The site on this plasmid replication, integration and excision activator from Actinomycetota posed a mixed chemical problem: a binder had to cover nonpolar side chains spread over strands and loops while accommodating the charges and backbone groups around them. All structures and binding effects described here were predicted by computation, not measured.

Target sequence: MAIPRRIPIAFADAFPNGAYVLGVEQSNDFEKSRPGSPPVQERDRDSNLPMWVVRIMDADPTARTAELKVKIAAETAPVMPDPIPGTPFRPVELVDVLVIPWVDSNGSRPKQMFALRASGLRPAPPAAGRRNSGAAA

Starting nanobody (VHH): EVQLQESGGGLVQAGGSLRLSCAASGRTSIINAMGWFRQAPGKEREFVAEIFRNVDVIYYADSVKGRFTISRDNAKNTVYLQMNSLKPEDTAVYYCAAARLGRPPRYYWGQGTQVTVSS

Backbone model:
Amino acid sequence: MAIPRRIPIAFADAFPNGAYVLGVEQSNDFEKSRPGSPPVQERDRDSNLPMWVVRIMDADPTARTAELKVKIAAETAPVMPDPIPGTPFRPVELVDVLVIPWVDSNGSRPKQMFALRASGLRPAPPAAGRRNSGAAA
Amino acid sequence: EVQLQESGGGLVQAGGSLRLSCAASGRTSIINAMGWFRQAPGKEREFVAEIFRNVDVIYYADSVKGRFTISRDNAKNTVYLQMNSLKPEDTAVYYCAAARLGRPPRYYWGQGTQVTVSS
């Protein structure tokens, strides 16, 4: 048995404090994009669907690097959930989260990095009650 | 504890400009974002603009997009709201707000500064 290159993880395990979606944009293929021309959108190697970058914020207030980028293959741009009324914050859950480890060798020392993929977005409810670890009255 | 002090409010004619400032003091390390809300008489407080401290994220309410610009000076723990093309409906008390992430996010509020736009 071998560990897969794309490792499934439950959303609640990756984001125990939840997440907020910040924006959605095209994932551009810089190898195929040329200066002075419109950017070429990246396509998924397996499905040939257009790729999108979704920016999310870890809702953990203590996270030092709170913004994360998640790639999603979809025919159309993923739809952001509505914000919490009276705020700009848009609670979100990622569907079918995959973690993809890779090594950045561009600096003076190799650096362990992680990319995120998902199959889609869905709305997240606000946290309920005063419980820290799960739902309860 | 986080303390927020607004400044820069006043009276201005329609079409004019005004710049608000908000300085944060105290436990500023817990703040993830700073911004502005406003409340007109007899109305609920409404979101205006917000800028995150350590990421390149800015939000605007639709009613102010293209007219208002939020910016920050992290060294001074200060945010600014440049308000251009002001309209009488922009008349309100403007509150500086600091947000700490969480679910739900927690807001800390300044005391407010009056902006009055005469026709």

Numbering ran sequentially along each chain, not by an antibody scheme. Each step made replacements in the template, the best design up to that point.

Step 1 made Y59N and R100K, and their predicted effect on binding was a large reduction. Binder Y59 in CDR2 had rested on target P88, and R100 in CDR3 on target P61. The variant could not be placed reliably. Losing an aromatic ring against proline was a plausible cause, but neither replacement was tested alone.

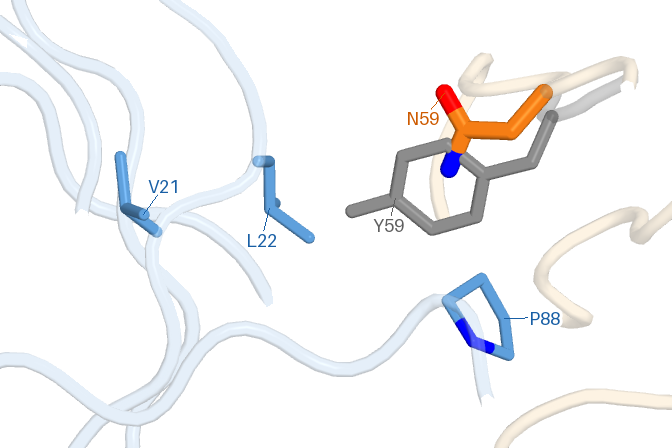
Y59N near target V21, L22 and P88, with the old side chain gray, the new one orange and target residues blue. The close-ups each come from a single predicted structure, whose polar contacts are dashed; the description keeps to bonds found in a majority of the models.

In step 2, the computed effect of N32F with R103V was detrimental. In CDR1, N32 had only grazed target P61, whereas phenylalanine reached target Y20, M57 and F89. In CDR3, valine gave up the arginine's hydrogen bond to the target P125 backbone and its packing on A127. Binder R100 and L101 also lost contacts, so the new nonpolar packing apparently did not cover the combined cost.

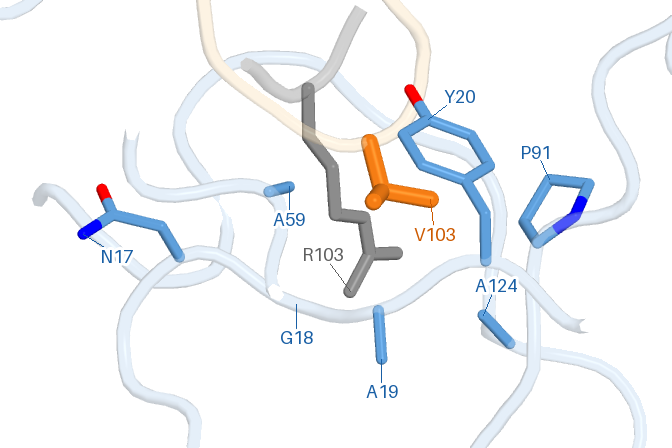
R103V near target N17, Y20 and A59.

Step 3 evaluated Y107F in CDR3, which hurt predicted binding. The ring kept target F89 and added T87, but binder L101 left target P61 and binder P105 left F89. Removing the hydroxyl may have changed how the whole loop sat.

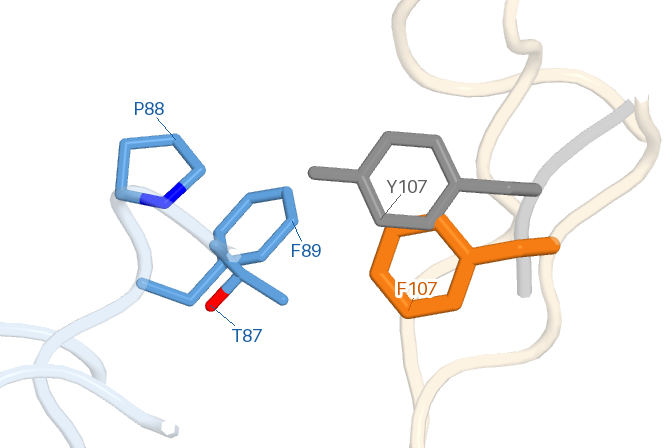
Y107F beside target T87, P88 and F89.

With F52R in step 4, the modelled complex was far less stable. F52 in CDR2 had lain against target M57 and F89, and no dependable arrangement emerged with arginine. Burying a charge between those nonpolar side chains was probably too costly.

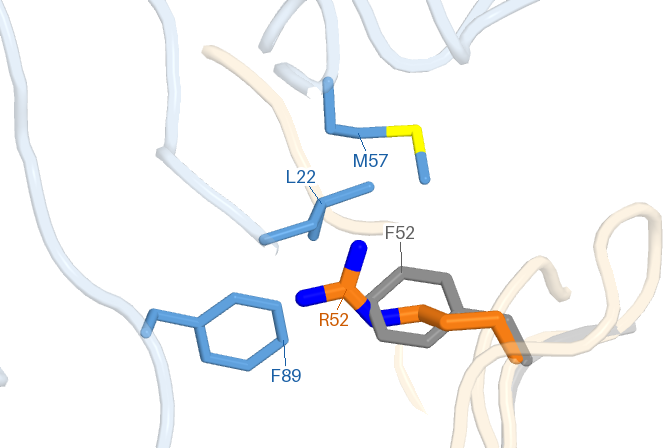
F52R overlaid on the earlier pose, with target L22, M57 and F89.

Under F52I in step 5, predicted affinity hardly moved, and the template was kept. Isoleucine preserved the packing on target M57 and F89. Binder R103 gained target N17, while binder V55 lost M57. The position seemed to need nonpolar bulk more than aromaticity.

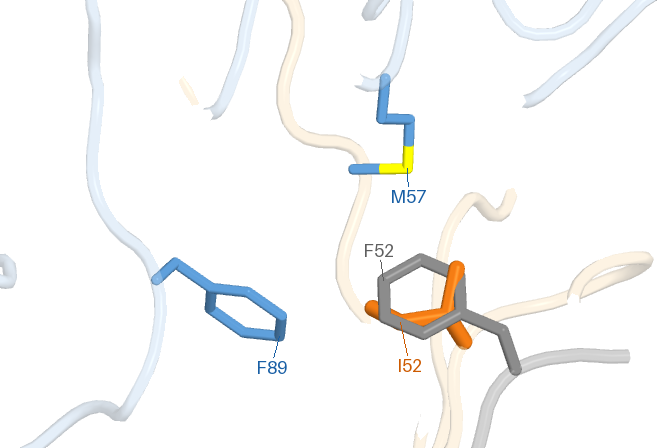
F52I beside target M57 and F89.

Step 6 paired F52Q with R103N, and the result was a steep fall in predicted binding. No credible bound arrangement remained. Polar glutamine probably suited target M57 and F89 poorly, although removing the arginine that had reached target P125 and A127 could also have contributed.

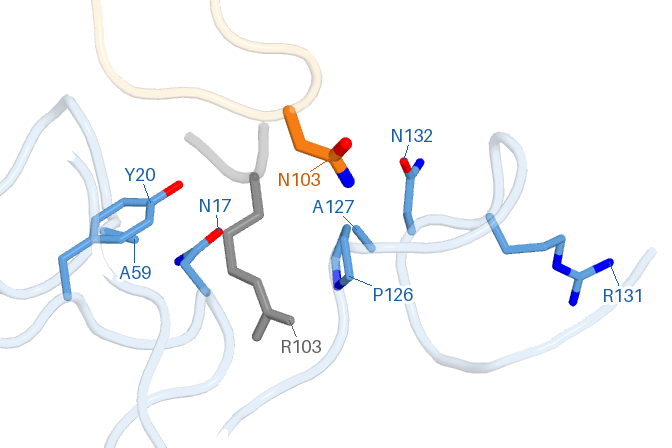
R103N overlaid on the earlier pose, with target N17, Y20 and A127.

In step 7, the modelled effect of L101I in CDR3 was unfavorable. Both isomers touched target Y20, M57 and F89, but isoleucine traded P61 for A59, and binder E50 lost F89. With polarity unchanged, branching closer to the backbone was the likely difficulty.

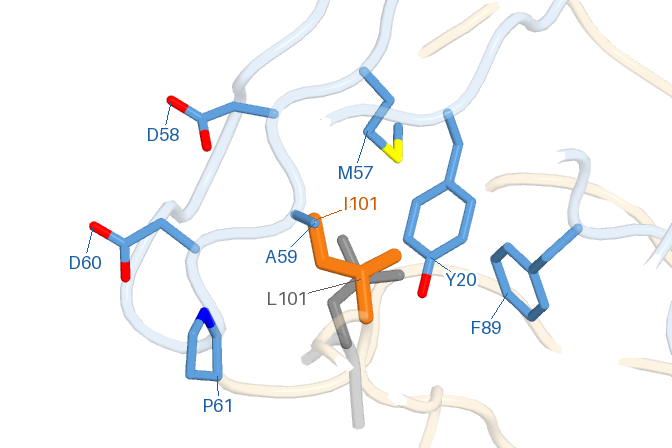
L101I among target Y20, M57, A59, P61 and F89.

Step 8 tested G102S in CDR3, which helped predicted binding and entered the template. Serine kept the backbone hydrogen bond to target Y20 but lost the one to A59. Binder V55 and L101 also lost target M57 and P61, respectively. These contacts did not explain the gain, though replacing glycine may have reduced the loop's flexibility.

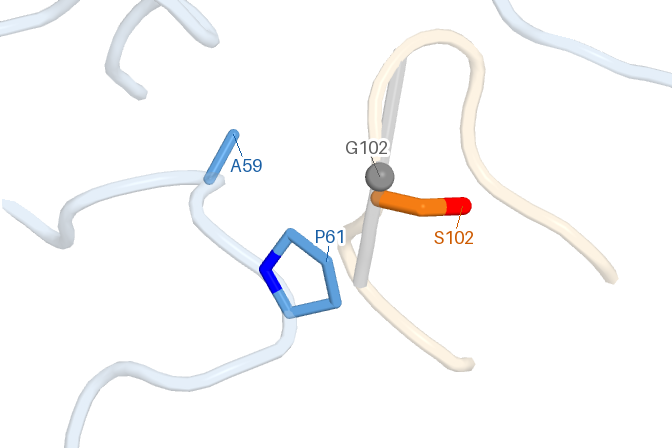
G102S near target A59 and P61.

Once the binder acquired Y107G in step 9, the computed complex was much less stable. Tyrosine had covered target T87 and F89, and without it the binder found no convincing placement. Glycine presumably left that surface bare and loosened CDR3.

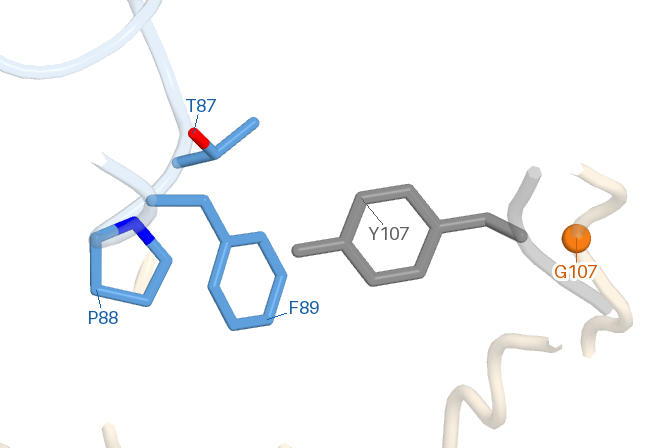
Y107G overlaid on the earlier pose, with target T87, P88 and F89.

Under Y59R in step 10, predicted affinity dropped sharply. In this template, tyrosine packed against target P88 and F89 and hydrogen-bonded to the L22 backbone. The arginine variant had no trustworthy pose. Consistent with step 1, a polar or charged side chain seemed a poor substitute for the ring.

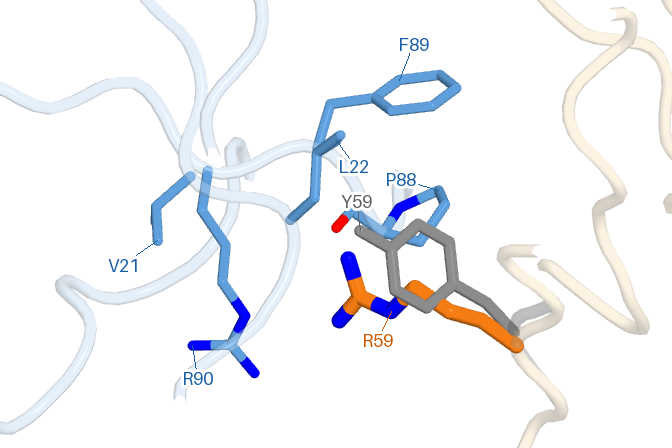
Y59R overlaid on the earlier pose, with target L22, P88 and F89.

Step 11 made P105V in CDR3, and its predicted effect was an improvement, so it was carried forward. Proline had packed against target Y20 and I84, while valine only brushed Y20 and the stretch around A127. However, the binder shifted: its N32 hydrogen-bonded to the target A59 backbone, its A33 met target F89, and its L101 took over from S102 the backbone hydrogen bond to target Y20. The benefit may have come from releasing proline's backbone constraint.

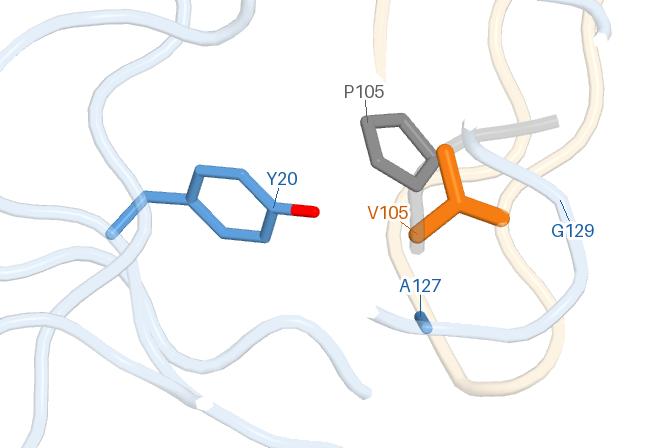
P105V with the old binder overlaid on the new pose, near target Y20, A127 and G129.

In step 12, the computed effect of V57Y with V105D was strongly detrimental. V57 in CDR2 had sat on target L22, and V105 lightly against target Y20. The variant could not be positioned with confidence. Crowding by tyrosine or the cost of desolvating aspartate could have been responsible.

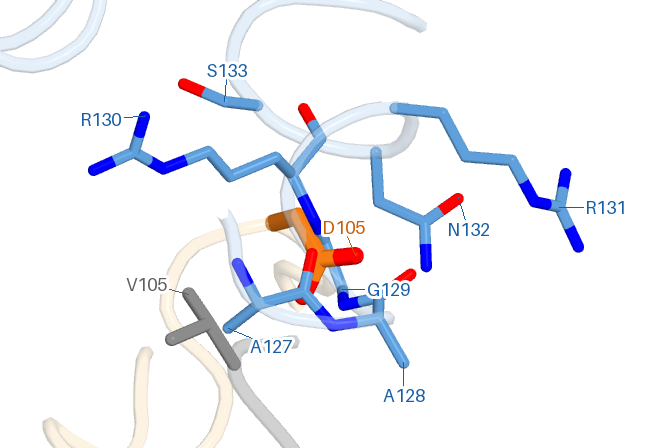
V105D overlaid on the earlier pose, with target A127, G129, R130 and R131.

Step 13 evaluated N54W in CDR2, which badly hurt predicted binding. Asparagine had skimmed target P61 and A66, whereas tryptophan settled on R64 and the binder moved. Binder N32 lost its hydrogen bond, and S102 left target N17 while taking back the bond to target Y20 from L101. The bulky, rigid ring apparently made its contact at the expense of the wider fit.

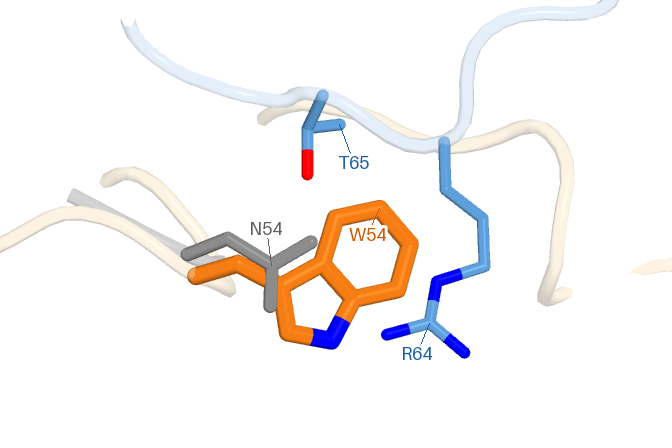
N54W with the old binder overlaid on the new pose, near target R64 and T65.

With E50L and Y107H in step 14, the modelled complex was about as stable as before, and neither was retained. In CDR2, leucine added target P88 to the F89 contact that glutamate had made, while histidine only lightly touched target T87 and F89. A packing gain may have offset a loss, or both changes may have mattered little.

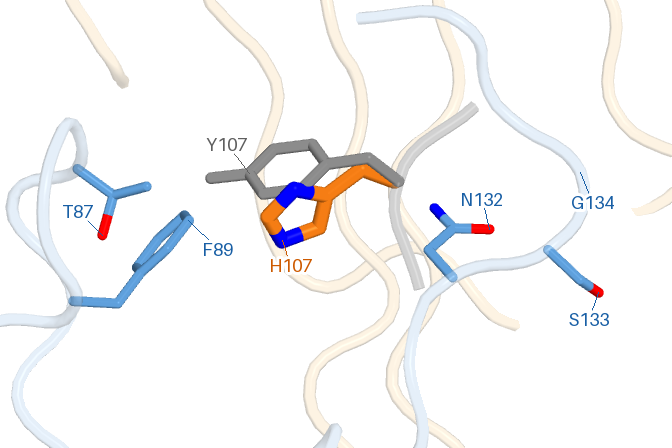
Y107H near target T87 and F89.

Under N54R and P104E in step 15, predicted affinity moved upward, and both joined the template. Neither original residue had made more than glancing contact. R54 hydrogen-bonded to the backbone of target P61 and A63 and leaned on A66. E104 in CDR3 packed against target A127 and formed a salt bridge with R131. Binder S102 lost target A59 but hydrogen-bonded to N17, and binder V105 settled onto target Y20 and I84. Both charges had found suitable partners, so neither could be credited alone.

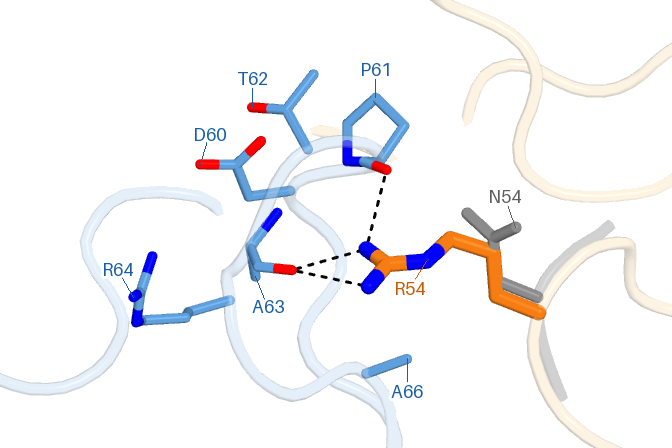
N54R beside target P61, A63 and A66.

The best design carried N54R, G102S, P104E and P105V, and was predicted to bind far better than the starting nanobody, with a confidently modelled interface.

Its sequence: EVQLQESGGGLVQAGGSLRLSCAASGRTSIINAMGWFRQAPGKEREFVAEIFRRVDVIYYADSVKGRFTISRDNAKNTVYLQMNSLKPEDTAVYYCAAARLSREVRYYWGQGTQVTVSS

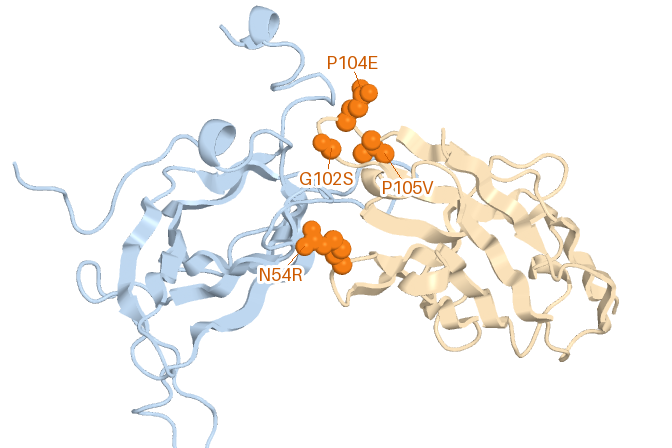
The whole final complex, with the target pale blue, the binder pale orange and side chains differing from the start as orange spheres.

Overall, the predictions favored nonpolar cover for target Y20, L22, M57, P88 and F89. On the binder, that meant phenylalanine or isoleucine at 52, leucine over isoleucine at 101, and tyrosine at 59 and 107, although histidine at 107 was tolerated alongside E50L. In CDR3 they preferred serine to glycine at 102 and valine to proline at 105. Around this core, they favored R54 and E104 together, facing target backbone groups and R131. They disfavored arginine at 52 or 59, glycine or phenylalanine at 107, and tryptophan at 54. Added charge appeared useful where a polar partner lay within reach and the nonpolar core stayed intact.